Nanobody design against a helical surface of a Vibrio aldolase

The site on this target, 2,4-dihydroxyhept-2-ene-1,7-dioic acid aldolase from Vibrio, posed a problem of mixed chemistry. Its helices and loops placed hydrophobic side chains beside histidines, lysines and serines, so a binder had to cover greasy surface without burying polar groups unpaired. All structures and outcomes here were computed predictions, with no experiment behind them.

The target sequence: MEKYTVIHSEHVSKYLVVLCRHFARKVEANWDDENGEVHFPMGKAYMRADGTTNTLTIRCTAEDEHKVNGVISIIDSHVNMFSRREALELSWQTT

The starting nanobody, a 113-residue VHH: EVQLVESGGGVVQPGGSLRLSCVASRILSSNSWMAWYRQTPGNQRDWLATILGNGMTFYADSVKGRFTVSRDNAKNTVYLQMNSLRPEDTALYYCRDNEDGYWGQGTLVTVSS

In silico complex, binder last:
Amino acid sequence: MEKYTVIHSEHVSKYLVVLCRHFARKVEANWDDENGEVHFPMGKAYMRADGTTNTLTIRCTAEDEHKVNGVISIIDSHVNMFSRREALELSWQTT
Amino acid sequence: EVQLVESGGGVVQPGGSLRLSCVASRILSSNSWMAWYRQTPGNQRDWLATILGNGMTFYADSVKGRFTVSRDNAKNTVYLQMNSLRPEDTALYYCRDNEDGYWGQGTLVTVSS
């Protein structure tokens, strides 16, 4: 089961790094300026920042929809903590 | 720094019940999640259950329907209600606030006839 969102911003690489660094204090995470992977207990989040299109794609995956929505809830609750320049409103879609 | 203290372990017979408690030393934030794990000697810790700040709960398949996680924010406490216990549930049980990565000492649950 997978859901994803696409964030448009000129700061997408910064957002990816800030989110992944924050989560790495809590759970296993690996990232660079363009890609991130975070392993939550109930599922995973994969992030890709594309500086040419100014997009950050976050893909949340888990065994079922309830668990995917748990990963989404964690991401949603943290995005606005790290986006001081703009209010972010995420829209999640099924793949 | 959050310090977590597990309690409520003991010896029970198969089919019995126990309620574990996890008391945090500070007020838990709405962004934090609390998780229960268990470990047997020589093995990795197994994730059992998670409760988010918004009250959503998640369970490993091995315990779904038998274990229930809950939280009481006024008491900074997370609970694990364990029903229909089996010998394979014998383990050292840990709670973890995933904000600081620190493991406590755990509470021992022994299920034997």

Numbering runs sequentially along each chain, without an antibody scheme. Each variant was made from the best design so far, called the template.

N98E changed a CDR3 asparagine of the binder that only grazed target K26. Predicted affinity stayed about the same, and the mutation was not kept. The glutamate also just brushed the lysine, so the opposite charges apparently never paired. Elsewhere, binder W33 reached target H78 and binder R96 hydrogen-bonded to the K26 backbone, while binder W47 lost target M42.

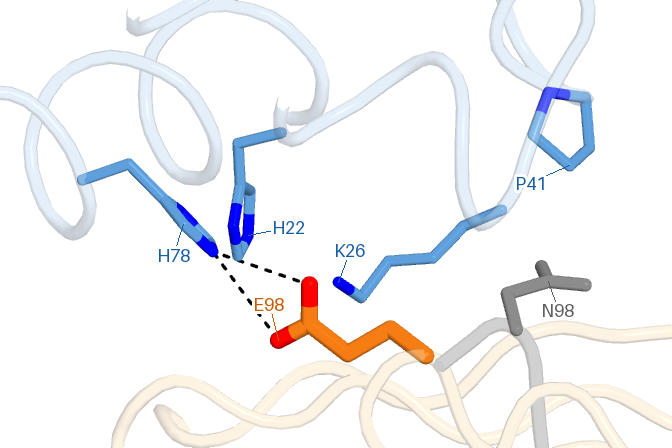
N98E, with the old side chain in gray, the new one in orange, and target H22, K26, P41 and H78 in blue. Only one of the repeated predictions is pictured each time, with dashes for its possible hydrogen bonds; only those that persist from model to model count as bonds in the text.

F58G removed a CDR2 ring that lay against target M42, H66, K67 and G70. The variant was predicted to rank far below the template, and could not be placed reliably on the target. Having no side chain, G70 probably left a hollow on the helix that the phenyl ring covered and a glycine could not.

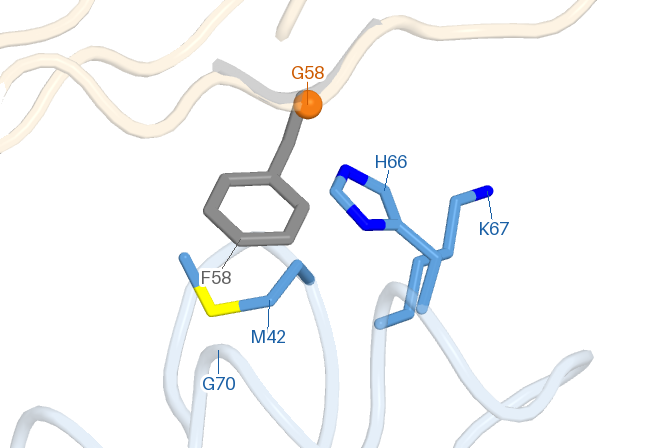
F58G laid onto the template's pose, with target M42, H66, K67 and G70.

L52W enlarged a CDR2 leucine that rested on target G70 and I74. The modelled interface was far worse than the template's, with no dependable binding geometry. So close to the helix, there was probably too little room for an indole.

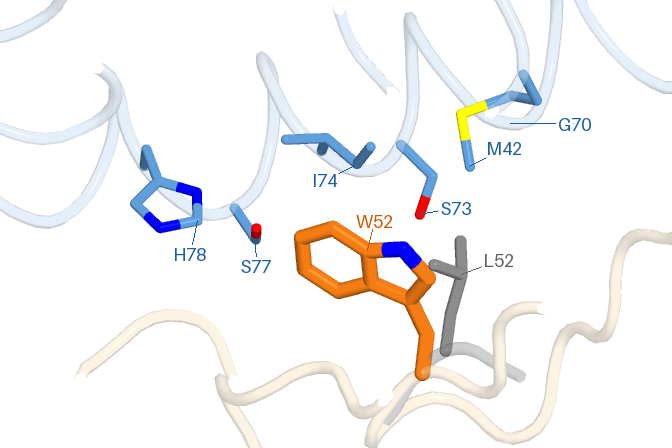
L52W with target M42, G70, S73, I74, S77 and H78.

T57Y replaced a CDR2 threonine whose backbone hydrogen-bonded to target H66. It weakened predicted affinity. The backbone bond survived and binder M56 even gained contact with target G70, so the contacts did not explain the loss.

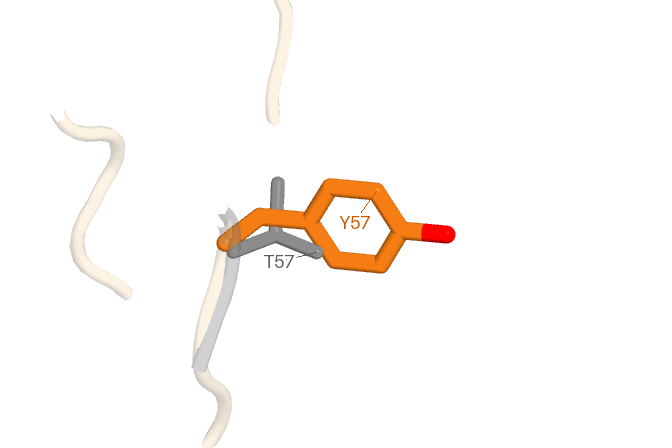
T57Y, with no target residue near enough to be drawn.

L52D put a carboxylate in place of the leucine over target G70 and I74. This binder was predicted to rank far below the template, and no convincing complex emerged. Aspartate branches much as leucine does, but stripping water from its charge against a nonpolar patch would be costly. Together with L52W, this suggested that the position was sensitive to both size and polarity.

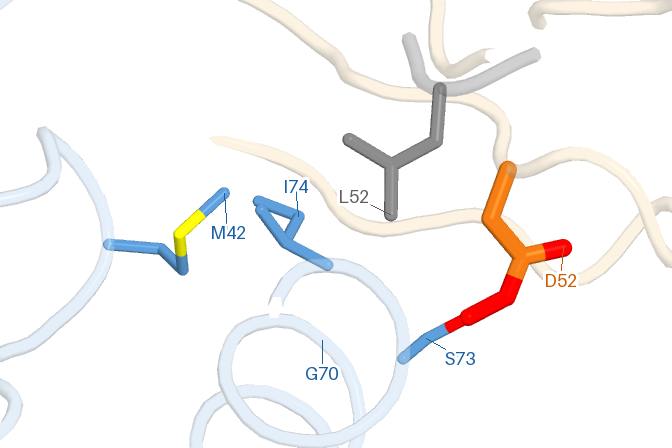
L52D with target M42, G70, S73 and I74.

W33I/N98Q shrank the CDR1 tryptophan that touched target F23, F40 and I74, and lengthened the amide at the edge of target K26. The computed interface was worse. I33 retained only I74, Q98 skimmed target K26 and P41, and binder W47 lost target M42. Reduced hydrophobic coverage was a plausible cause, though neither mutation was tested alone.

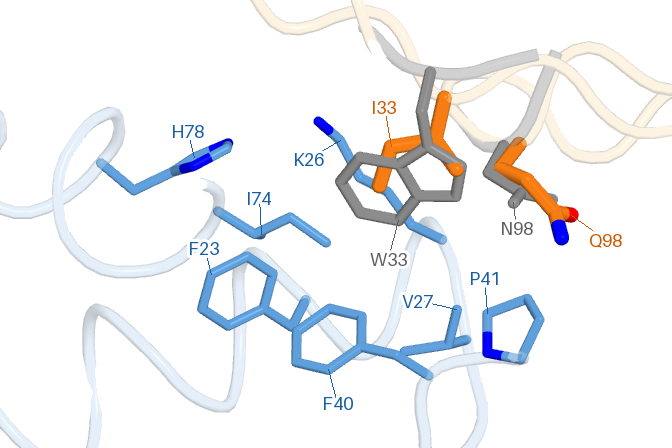
W33I/N98Q with target F23, K26, F40, P41 and I74 among the surrounding residues.

F58W/E99T enlarged the ring against target M42, H66, K67 and G70, and shortened a CDR3 glutamate that leaned on target K26. Predicted affinity fell sharply, and the binder's position became uncertain. The indole may have overfilled the phenylalanine's space, but the contribution of E99T could not be separated.

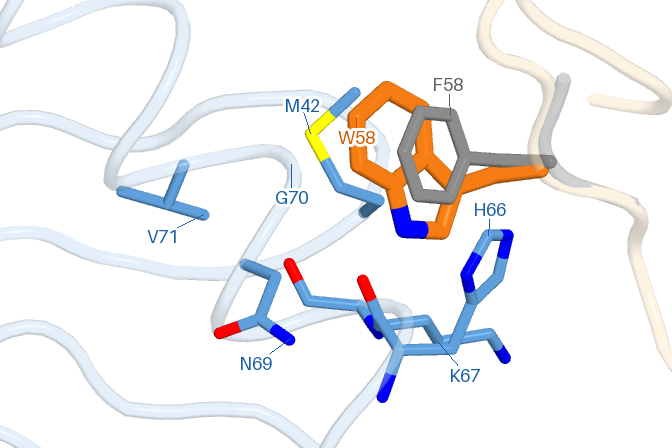
F58W laid onto the template's pose, with target M42, H66, K67, N69, G70 and V71.

F58N/N98L exchanged that same phenyl ring for a small amide and made the asparagine near target K26 hydrophobic. The variant was expected to bind far less well than the template, and had no trustworthy pose. As with F58G, losing the flat nonpolar face at position 58 seemed the likeliest reason.

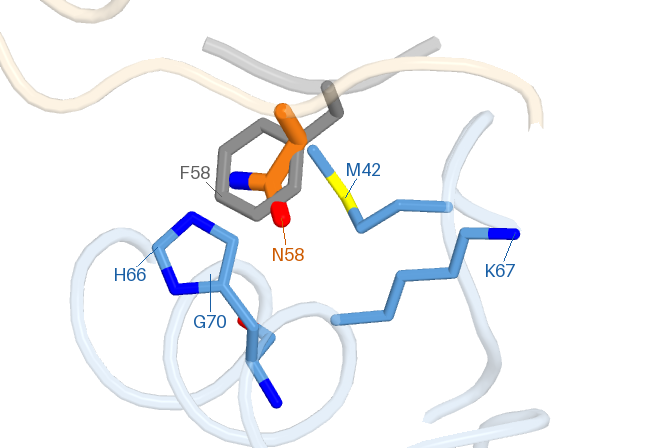
F58N with target M42, H66, K67 and G70.

T57M gave a long, flexible side chain to the residue whose backbone bonded to target H66. The modelled interface was about equal to that of the template, which stayed unchanged. The bond persisted, as a main-chain interaction can when the side chain changes. Threonine itself thus seemed dispensable, although methionine was tolerated better than tyrosine.

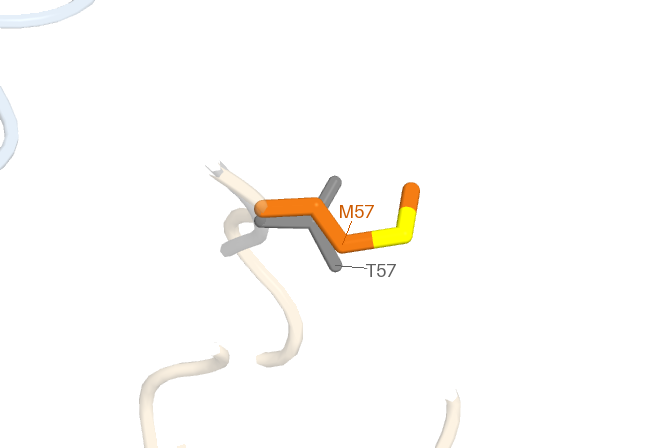
T57M, with no target residue close enough to show.

F58S/N98S placed serines where the ring had met target M42, H66, K67 and G70 and where the asparagine had grazed target K26. Predicted affinity was much weaker, with no well-defined complex. A small hydroxyl group presumably could not replace the ring's packing, in line with the glycine and asparagine variants, although any effect of N98S was hidden.

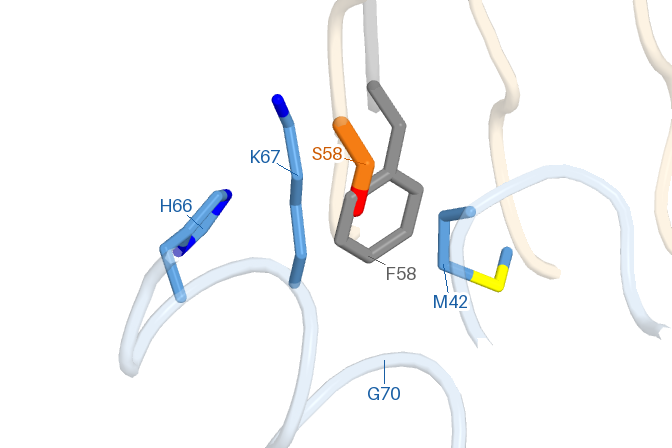
F58S with target M42, H66, K67 and G70.

W33M/R96I replaced the tryptophan on target F23, F40 and I74, along with a CDR3 arginine that scarcely reached target K26. This binder was predicted to rank above the starting design and became the template. M33 kept F40 and I74, while I96 made no consistent target contact. Binder M56 gained target G70, and binder W47 lost target M42. Flexible methionine may have fitted the patch better than isoleucine had, and removing a positive charge near K26 may have eased repulsion, but neither mutation could be credited alone.

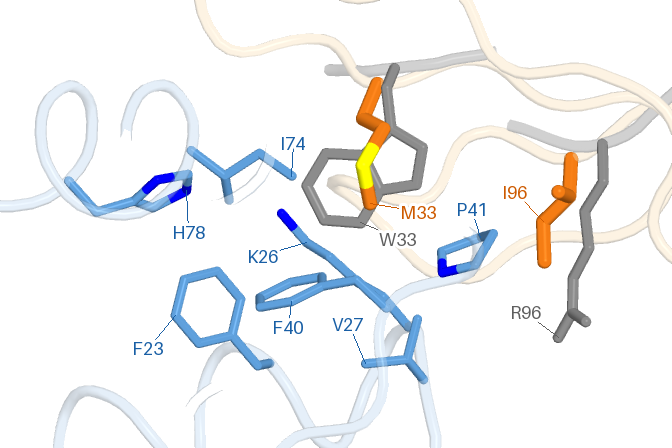
W33M/R96I with target F23, K26, F40 and I74 among the nearby residues.

M56L/F58Y made two conservative changes in CDR2, at the methionine lying on target N69 and G70 and at the ring against target M42, H66, K67 and G70. The computed interface was far worse than the new template's, and the binding geometry was unreliable. The tyrosine hydroxyl may have lacked room or a partner, or the branched leucine may have sat poorly on the helix.

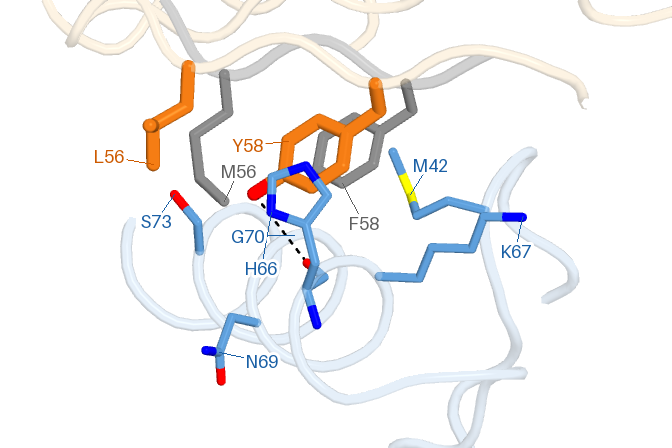
M56L/F58Y with target M42, H66, K67, N69, G70 and S73.

N98M changed an asparagine that, in this template, lay against target K26 and hydrogen-bonded to it through the binder backbone. It improved predicted affinity and was carried forward. M98 kept the packing without the bond, while the backbone of binder G101 now bonded to K26, and binder N31 bonded to the backbone of target S77. Methionine plausibly suited the lysine's hydrocarbon stem and let the loops settle differently. The earlier substitutions at 98 were made on another template, so they were not directly comparable.

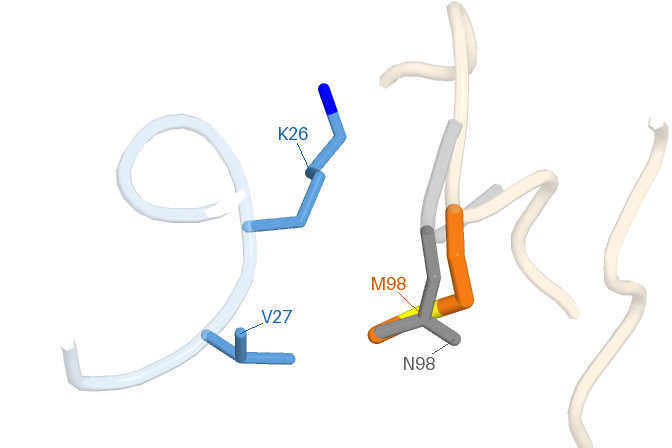
N98M with target K26 and V27.

Y59F removed the hydroxyl from a CDR2 tyrosine in glancing contact with target K67. The variant was predicted to rank alongside the template and was not adopted. Phenylalanine touched K67 just as lightly, suggesting that the hydroxyl did little at the interface.

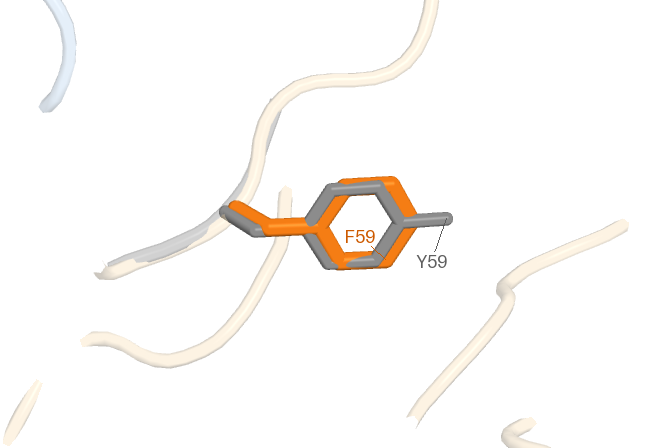
Y59F, with no target residue within drawing distance.

G101S added a side chain to the CDR3 glycine whose backbone bonded to target K26. The modelled interface was worse. The bond remained, leaving no explanation in the contacts, though glycine may have allowed a loop conformation less comfortable for serine.

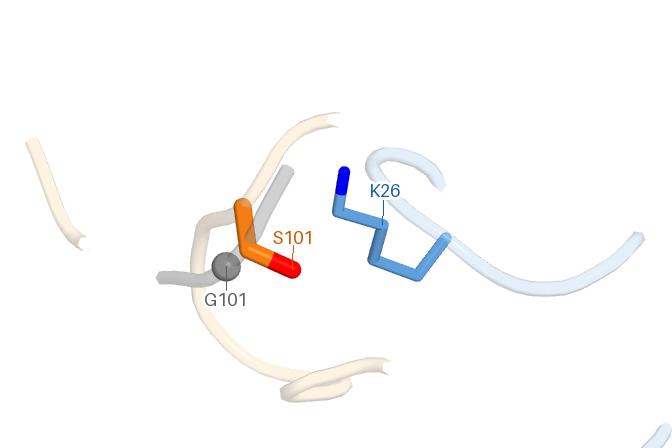
G101S with target K26.

N31Q/E99D lengthened the CDR1 amide bonded to the backbone of target S77 and shortened the CDR3 glutamate. By now that glutamate hydrogen-bonded to target H22 and H78, rested on H78, and bonded through its backbone to target R25. The pair improved predicted affinity and became the template. Q31 only brushed S77, whereas D99 kept both histidine bonds and lay against H22, without the R25 bond. The shorter acid may have held the histidines with less loss of side-chain freedom, but the gain could be assigned only to the pair.

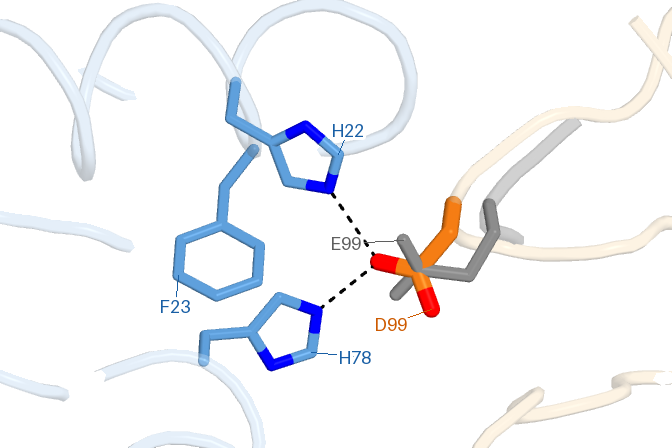
E99D with target H22, F23 and H78.

D97Q neutralized and lengthened a CDR3 aspartate at the fringe of target K26. The variant was predicted to rank far below the template. Q97 was just as marginal a contact, but binder D99 lost its hydrogen bond to target H22. The aspartate may have shaped the loop that presented D99, or supplied a favorable charge near the lysine.

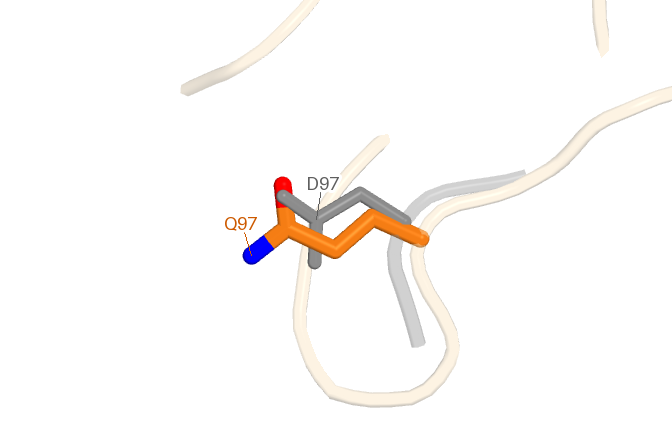
D97Q, with no target residue near enough to appear.

The best design carried N31Q/W33M/R96I/N98M/E99D. It was predicted to bind far better than the start, with a confidently modelled interface.

Its sequence: EVQLVESGGGVVQPGGSLRLSCVASRILSSQSMMAWYRQTPGNQRDWLATILGNGMTFYADSVKGRFTVSRDNAKNTVYLQMNSLRPEDTALYYCIDMDDGYWGQGTLVTVSS

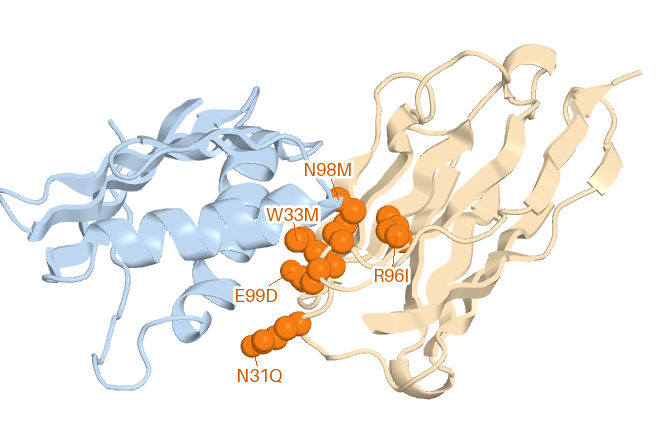
The final complex, with the target in pale blue, the binder in pale orange, and side chains that differ from the start as orange spheres.

The predictions favored a closely fitted, nonpolar CDR2 surface over target M42, G70 and I74, with phenylalanine at binder position 58, leucine at 52 and methionine at 56. Every variant that changed F58 or L52 fared far worse, which argued against adding bulk or polarity at either position, or removing the ring. Around this core, binder W47 and T50 covered target P41 and M42, binder N54 hydrogen-bonded to target S73, and the backbone at 57 bonded to target H66. Position 57 accepted methionine but was worse with tyrosine, and 59 did not need its hydroxyl.

The predicted gains came from CDR1 and CDR3. They favored methionine at 33, against target I74, together with isoleucine at 96, which lay on target K26 in the final model. They also favored methionine at 98 and, in combination with Q31, an aspartate at 99 bridging target H22 and H78. Binder G101, with its backbone bond to K26, was best left alone, as was D97, whose slight contact with the target understated the predicted cost of replacing it with glutamine.